User: A lone tyrosine is the only aromatic residue at this site on the DUF6883 domain-containing protein from Leptonema. How does a nanobody fit the helices and strands around it?

The target sequence is: MNSPAKLPYGDRARIDDSKITDYLLSLSHPVGSGKARFFLALGYDTESLKASLLSLAIAGEVVHHEVSPYGEKYVVDGTIVSPRSKEAYIRTVWIIDRGEKWPRLVTAHPQEAK

The starting nanobody is: QVQLQESGGGLVQAGGSLRLSCAASGNIFNIYKMGWYRQAPGKEREFVASILIVGYPVYADSVKGRFTISRDNAKNTVYLQMNSLKPEDTAVYYCAVTKLSRVRGGGPEYYWGQGTQVTVSS

The predicted pose of the binder on its target:
């Protein structure tokens, strides 16, 4: 099966606020603190990061798609542009849980451009 | 290729208002951000406002509270409502579009309109 070019229902994607505040922008998170340093250095706050990731969900393309009994995982890579006009190539991981229609963000991190 | 068509510029007295529009056409598939920059004579081009595809506006400090950016995704059009205009707002205003590259690892692609003149007389 070929992966779709776009995240299904990407215009309806959801990001839990806690994913941003407690993980992606949390300097005290044991796993996510490196990601927080990365996004804060680009000038992101909670609302601007959420907006950039949701915009990537719409404008970006799927580079990997995986089906499981628990749902469907989609990887969307692309360049985001921060409010301070800094560019970064990132990987985002989305999941459509079994029985759901809308993708939700799992994680986001810097990605090498190859 | 993206074609950008600006409109709405002109001459206005200080304190007046203008509304700029910019319609994008052609290859609009992966537009990520739309916005406005301006360039006054003898100055560098400067950021005015931008808005992401999901509707998150950002403004330069010099225009906050006076300018409002909005976007109609169905028409691929961005608007700049400019109120309380000052002579210092006199510039050529350029529509700008940021597209995500379709090439893996590619950087964003930037497209510019031809510009529309805004002149604010005292």
């Amino acid at each position: 099966m070929n992966s779709p070019a776009k995240l299904p229902y990407g215009d309806r994607a959801r990001i839990d606020d806690s994913k941003i505040t407690d993980y992606l922008l949390s300097l005290s998170h044991p796993v996510g603190s490196g990601k927080a340093r990365f996004f804060l250095a680009l000038g992101y706050d909670t609302e601007s990061l959420k907006a950039s990731l949701l915009s990537l969900a719409i404008a970006g393309e799927v580079v990997h798609h995986e089906v499981s009994p628990y749902g469907e995982k989609y990887v969307v890579d692309g360049t985001i542009v921060s409010p301070r006009s800094k560019e970064a190539y990132i990987r985002t991981v989305w999941i459509i849980d079994r029985g759901e229609k809308w993708p939700r963000l799992v994680t986001a991190h810097p990605q090498e451009a190859k | 290729q993206v074609q950008l068509q600006e409109s709405g510029g002109g001459l206005v007295q200080a304190g007046g208002s203008l509304r700029l529009s910019c319609a994008a056409s052609g290859n609009i598939f992966n537009i990520y951000k739309m916005g406005w920059y301006r360039q006054a004579p003898g100055k560098e081009r400067e950021f005015v406002a931008s808005i992401l595809i999901v509707g998150y506006p950002v403004y330069a400090d010099s225009v906050k509270g006076r300018f409002t950016i909005s976007r109609d995704n169905a028409k691929n059009t961005v608007y700049l409502q400019m109120n309380s205009l000052k002579p210092e707002d006199t510039a050529v205003y350029y529509c700008a579009v940021t597209k995500l590259s379709r090439v893996r690892g590619g950087g964003p692609e930037y497209y510019w309109g031809q510009g529309t003149q805004v002149t604010v007389s005292s």

Reply: The structures are computed, as is every verdict on binding drawn from their interfaces; nothing is measured. Numbering is sequential along each chain, not by an antibody scheme.

The nanobody's CDR1 and CDR2 loops lie against a target helix spanning Glu47 to Ala59, while CDR3 reaches target Thr79, Glu87 and that tyrosine, Tyr89. Each step alters the parent sequence, meaning the best nanobody so far.

User: What does Leu100 to Gln do?

Reply: Predicted affinity rises, and this becomes the parent sequence. In CDR3, leucine only packs against target Ala59. Glutamine keeps that contact, adds Leu56, Gly78 and Thr79, and hydrogen-bonds to the Thr79 backbone. Its amide seems to suit the exposed backbone there.

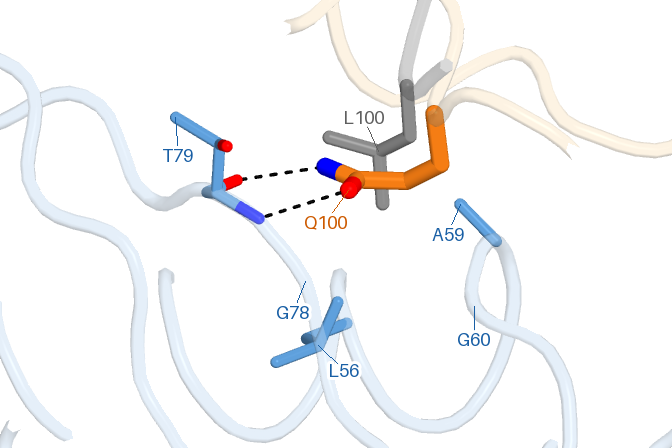
Leu100 to Gln near target Leu56, Ala59 and Thr79, with the old side chain gray, the new one orange and target residues blue. The close-ups each come from a single predicted structure, whose polar contacts are dashed; a bond that most other predictions lack is treated as absent in the text.

User: And Gly106 to Arg with Pro108 to Ala?

Reply: This is expected to be a stronger binder, and both substitutions carry forward. Position 106 only grazes the target either way, while Ala108 keeps proline's contact with target Thr79 but loses Glu87. Binder Tyr110 now packs against that glutamate, and binder Val58 against target Pro83. Neither substitution can be credited alone.

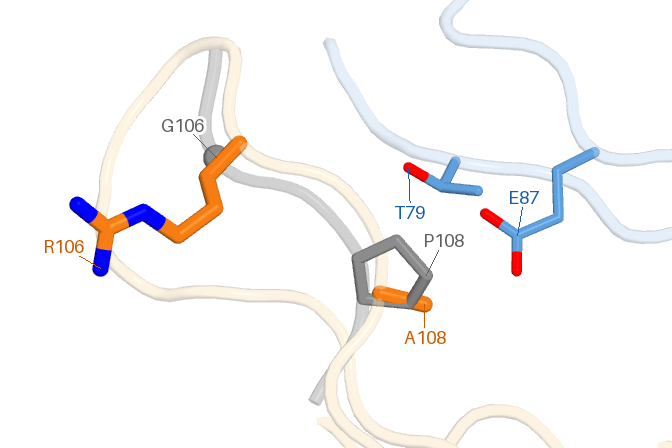
Pro108 to Ala and Gly106 to Arg, with target Thr79 and Glu87.

User: What about Tyr32 to Lys with Val54 to Ile?

Reply: Predicted affinity falls sharply, with no reliable binding mode, so the parent stays. In CDR1, Tyr32 hydrogen-bonds to target Ser52 and lies across Ser55, Leu56, Ala59, Ile80 and Val81. Lysine probably fits that largely nonpolar patch poorly, though Ile54 might also crowd the helix.

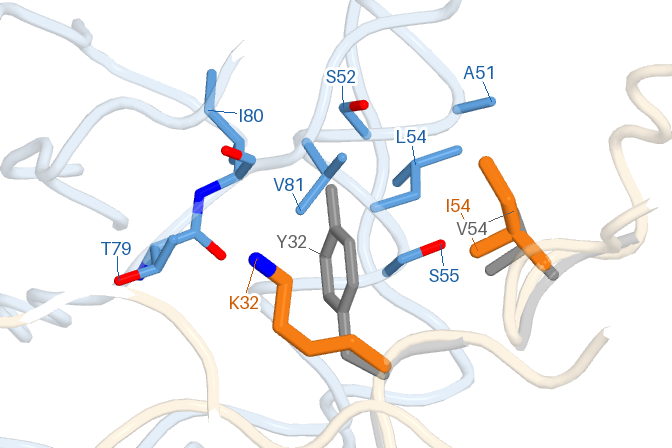
Tyr32 to Lys and Val54 to Ile, overlaid on the parent's pose, near target Ala51, Ser55 and Val81.

User: How does Phe29 to Tyr with Tyr56 to Ser fare?

Reply: It is expected to be a far weaker binder and is dropped. The model cannot place it with confidence. In the parent, Phe29 touches target Lys6 and Glu61, and Tyr56 in CDR2 covers Glu47, Ser48 and Ala51. Losing that ring seems more disruptive than adding a hydroxyl at 29.

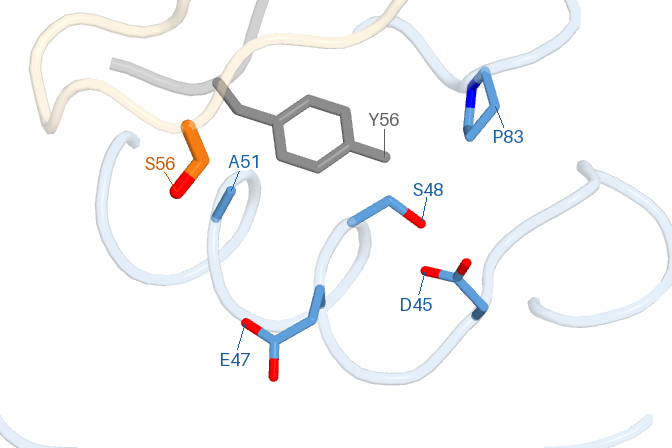
Tyr56 to Ser near target Glu47, Ser48 and Ala51.

User: Suppose Tyr32 goes to Ser and Gly105 to Leu?

Reply: Predicted affinity falls steeply, and the parent stands. The docking is too uncertain to read. Serine cannot span the tyrosine's patch, and leucine adds bulk where Gly105's backbone bonds to target Tyr89. Either could be responsible.

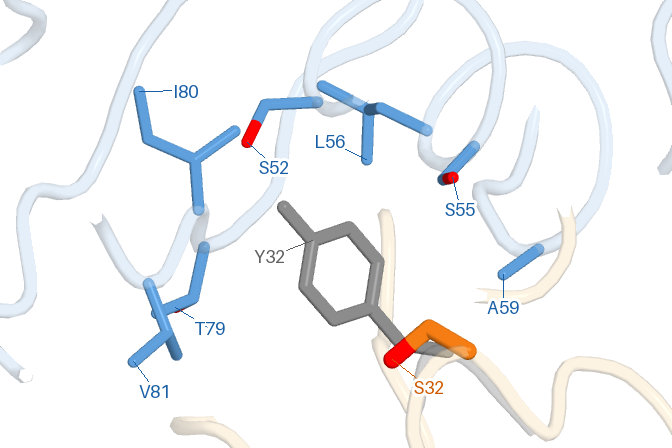
Tyr32 to Ser, overlaid on the parent's pose, near target Ser52, Leu56 and Val81.

User: And Tyr56 to Met with Gly105 to His?

Reply: The pair is expected to give a weaker binder and is not kept. Methionine still reaches target Glu47 and Ala51 but misses Ser48. Histidine touches target Ala113, but the backbone bond to Tyr89 is gone. Both losses may contribute.

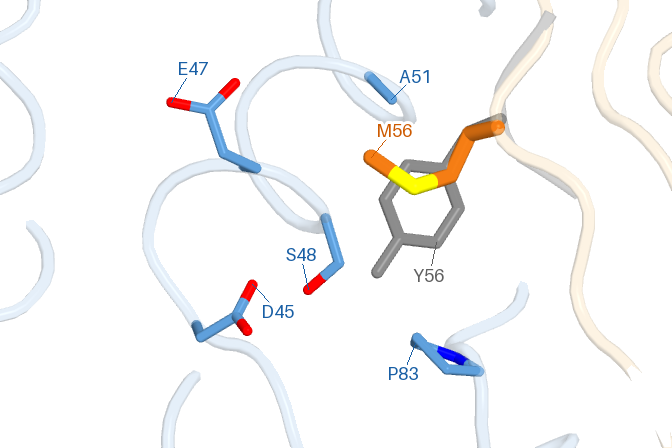
Tyr56 to Met near target Glu47, Ser48 and Ala51.

User: What happens with Gln100 to Met and Ala108 to Thr?

Reply: Predicted affinity falls a long way, so both are discarded. Methionine packs much like glutamine but cannot form its hydrogen bond to target Thr79. Threonine leaves Thr79 to bond with Glu87, and binder Tyr32 loses target Leu56 and Ala59. The new bonds apparently do not compensate.

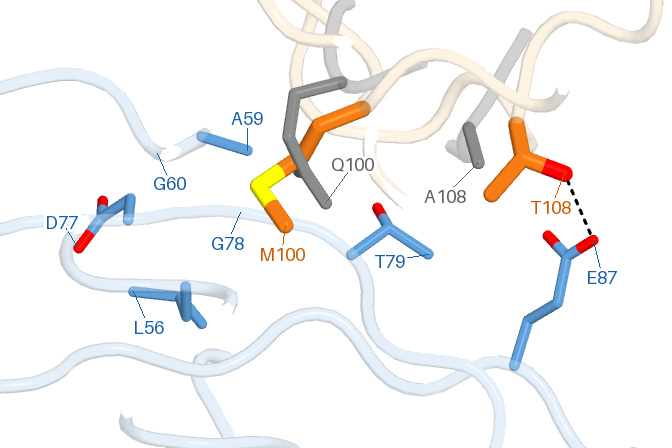
Gln100 to Met and Ala108 to Thr near target Ala59, Thr79 and Glu87.

User: How about Asn30 to Val with Arg104 to Val?

Reply: Predicted affinity is about level, and the parent remains. Val30 gives up a hydrogen bond to target Glu61, keeps Ala59 and gains Ile58. Val104 rests on target Val63 as arginine does, suggesting that this contact needs no charge.

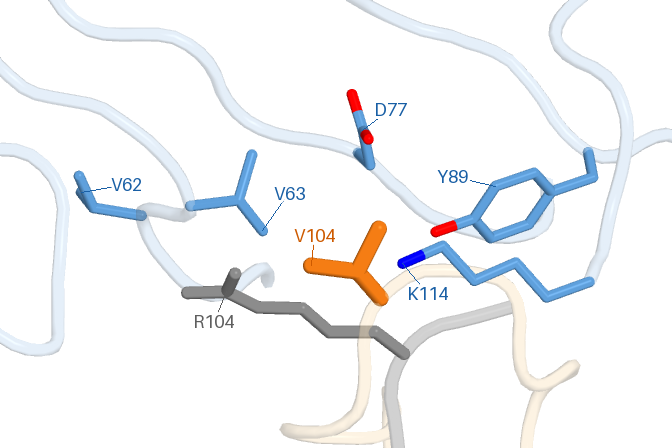
Arg104 to Val near target Val63, Tyr89 and Lys114.

User: And Val54 to Gln with Val58 to Tyr?

Reply: This is expected to be a weaker binder and goes no further. Gln54 keeps target Ala51, Leu54 and Ser55, adding a hydrogen bond with Ser55, while Tyr58 still touches target Pro83. These contacts do not explain the decline.

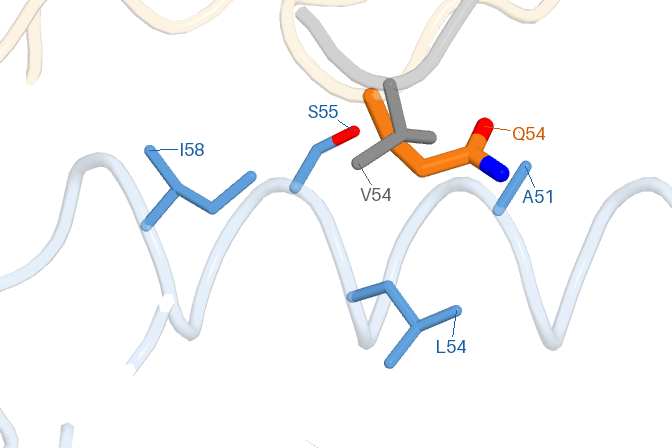
Val54 to Gln near target Ala51, Leu54 and Ser55.

User: What comes of Gly105 to Phe with Ala108 to Asp?

Reply: A large fall in predicted affinity leaves the parent in place. Phenylalanine loses the backbone bond to target Tyr89 and only brushes Lys114. Aspartate bonds to target Thr79 but sits near Glu87, where like charges probably repel. Binder Tyr32 also loses its hydrogen bonds.

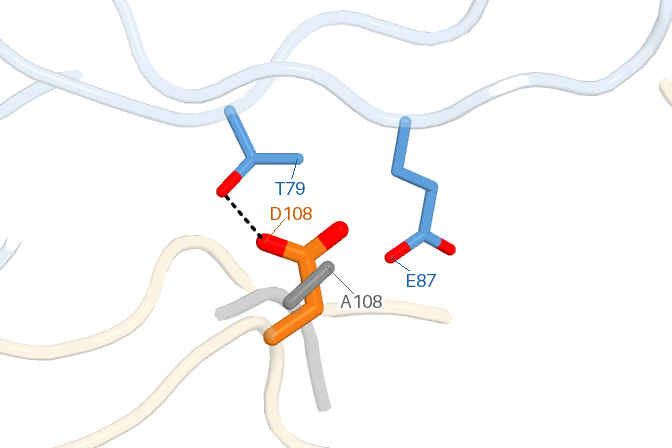
Ala108 to Asp near target Thr79 and Glu87.

User: What about Ile53 to Val with Gly107 to Ala?

Reply: Predicted affinity rises, making this the parent sequence. Valine keeps isoleucine's contacts with target Ser55 and Ile58, and position 107 remains peripheral. Binder Asn30 gains packing with target Glu61, and binder Gln100 with target Gly60. The loops may settle better, but the local contacts offer no clear cause.

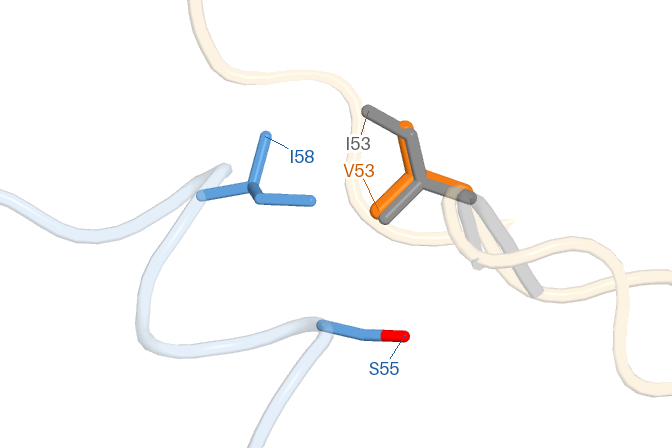
Ile53 to Val near target Ser55 and Ile58.

User: And Leu52 to Asn with Tyr110 to Phe?

Reply: The variant is expected to be a much weaker binder, lacks a dependable placement and is set aside. Asparagine brings polarity where leucine lies against target Ala51 and Ser55. Phenylalanine lacks the hydroxyl that lets Tyr110 bond to target Glu87. Their effects cannot be separated.

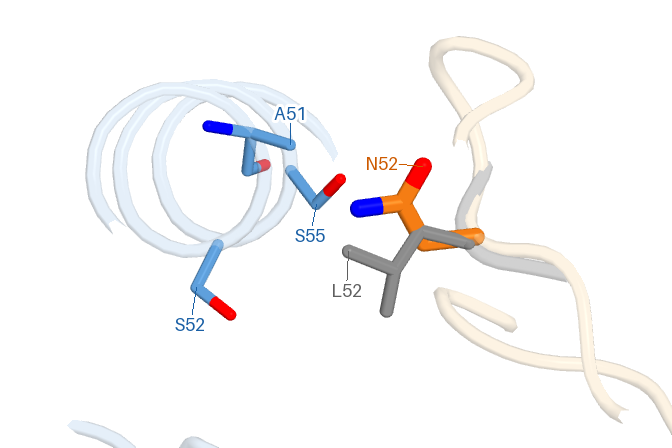
Leu52 to Asn, overlaid on the parent's pose, near target Ala51, Ser52 and Ser55.

User: What if Gln100 returns to Leu and Arg106 to Gly?

Reply: Predicted affinity falls, so glutamine and arginine stay. Leucine loses target Leu56, Gly60 and Gly78, along with the bond to Thr79's backbone. Gly106 makes its own bond to Thr79, apparently not enough. This agrees with the first step, which tests position 100 alone.

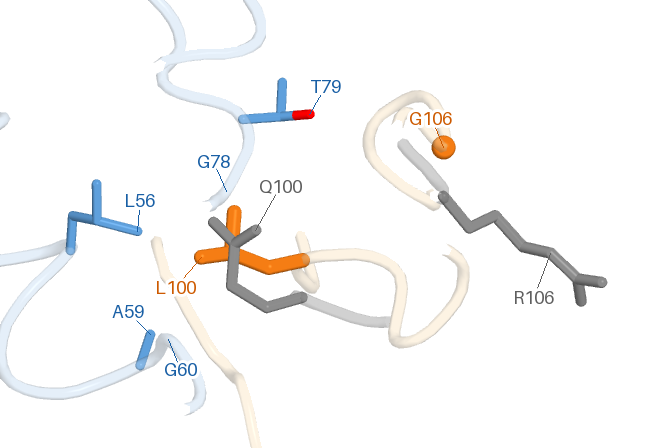
Gln100 to Leu and Arg106 to Gly, with target Leu56, Ala59 and Thr79.

User: How does Asn30 to Tyr with Arg104 to Lys do?

Reply: It is expected to be a weaker binder and is not retained. Asn30 hydrogen-bonds to target Lys6 and Glu61, whereas tyrosine merely leans on Lys6. Lysine preserves arginine's packing and hydrogen bond with target Val63, so position 30 is the likelier cause.

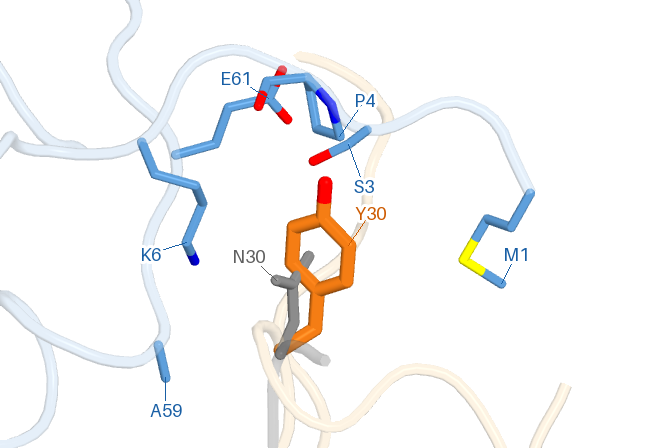
Asn30 to Tyr near target Lys6, Ala59 and Glu61.

User: And Tyr56 to Ser with Arg104 to Asn?

Reply: Predicted affinity falls heavily, no trustworthy complex emerges, and the parent holds. Asparagine may be too short to bond with target Val63. Still, both variants with Ser56 fare alike, which implicates the lost cover over target Glu47, Ser48 and Ala51.

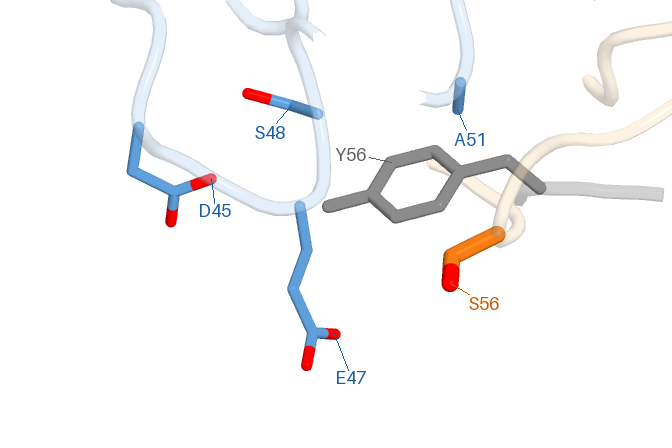
Tyr56 to Ser, overlaid on the parent's pose, near target Glu47, Ser48 and Ala51.

User: What does Gly105 to Glu do alone?

Reply: It is expected to make a far weaker binder, so glycine stays. Glycine's backbone bonds to target Tyr89 and Lys114, while glutamate makes no lasting contact. Leucine, histidine and phenylalanine here also accompany declines, suggesting the loop needs glycine's small size or flexibility.

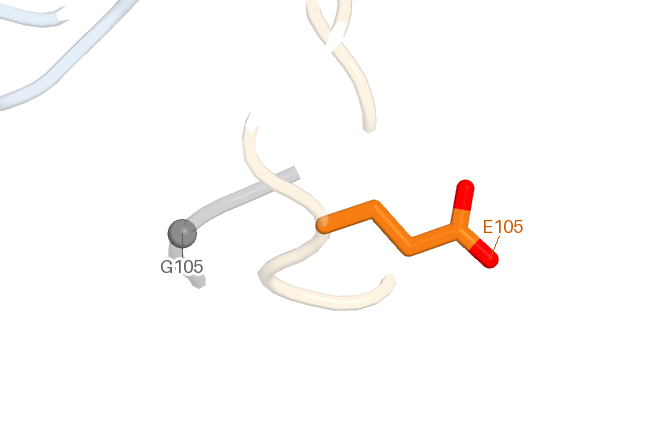
Gly105 to Glu, with the parent overlaid on the variant's pose.

User: What about Val54 to Met with Ala107 to Leu?

Reply: Predicted affinity falls markedly, and neither is adopted. The nanobody shifts, and neither new residue holds a consistent contact. Valine's fit against target Ala51, Leu54 and Ser55 is lost, perhaps because one or both larger side chains lack room.

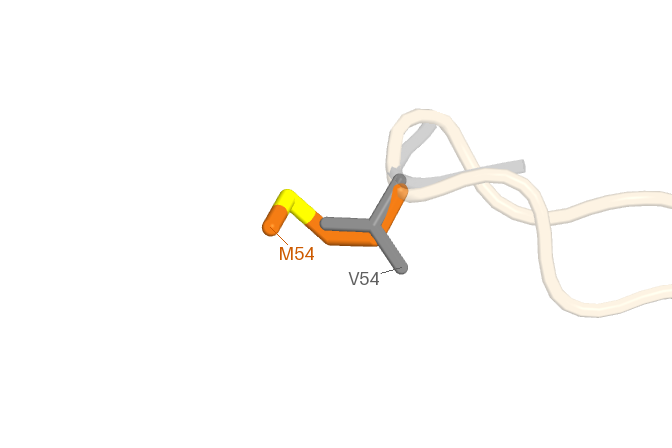
Val54 to Met, with the parent overlaid on the variant's pose.

User: And Leu52 to Phe?

Reply: Phenylalanine is expected to give a weaker binder, so leucine remains. The ring keeps target Ser55 but loses Ala51, and binder Arg104 loses its bond to target Val63. Shape seems to matter here as well as hydrophobicity.

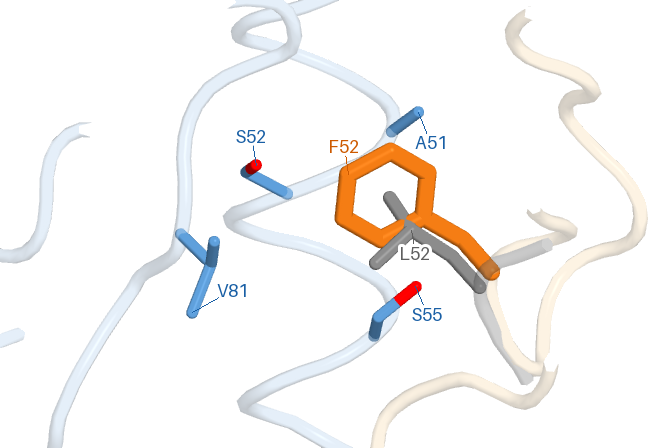
Leu52 to Phe near target Ala51, Ser55 and Val81.

User: What does Arg104 to Lys do alone?

Reply: Predicted affinity is essentially unchanged, and the parent is kept. Lysine still packs against target Val63, exchanging the hydrogen bond there for one with Lys114. This supports blaming Tyr30 in the earlier pair.

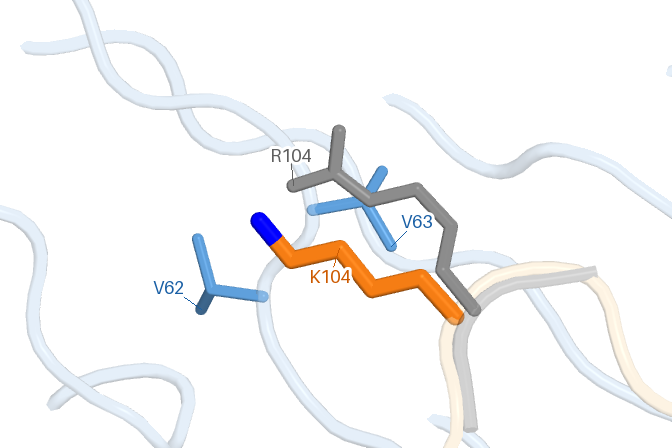
Arg104 to Lys near target Val62 and Val63.

User: Which design comes out best, and what does this target want?

Reply: The best carries Val53, Gln100, Arg106, Ala107 and Ala108. It has a confidently modelled interface and is expected to be a far stronger binder than the starting nanobody.

Its sequence is: QVQLQESGGGLVQAGGSLRLSCAASGNIFNIYKMGWYRQAPGKEREFVASILVVGYPVYADSVKGRFTISRDNAKNTVYLQMNSLKPEDTAVYYCAVTKQSRVRGRAAEYYWGQGTQVTVSS

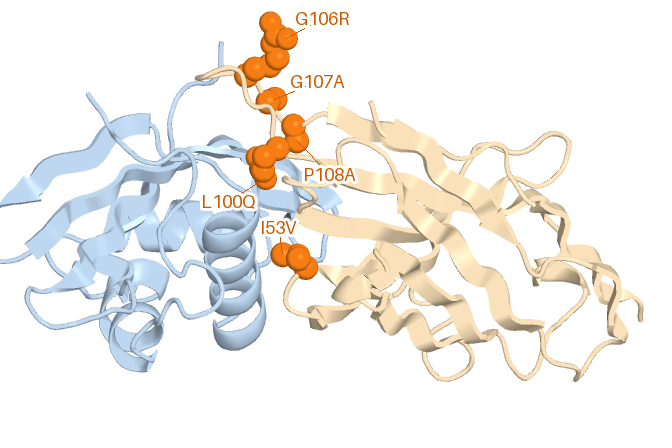
The final complex, with the target pale blue, the binder pale orange and side chains that differ from the start as orange spheres.

The predictions favor two binder side chains most clearly, since each is tested alone. Gln100 combines packing with a hydrogen bond to target Thr79's backbone, and Gly105 lets CDR3 bond to target Tyr89 and Lys114.

Evidence from paired substitutions favors tyrosines at binder positions 32 and 56, covering the helix and neighboring strand, with compact Val53 and Val54. Leucine suits position 52 better than phenylalanine. Around the edge, binder Asn30 and Tyr110 supply hydrogen bonds to target Glu61 and Glu87, and Arg102, never varied, forms a salt bridge with Glu61. Position 104 tolerates lysine and apparently valine.

The predictions argue against replacing Gly105, stripping the rings from 32 or 56, enlarging 54, making 100 purely nonpolar, or placing an acid beside target Glu87.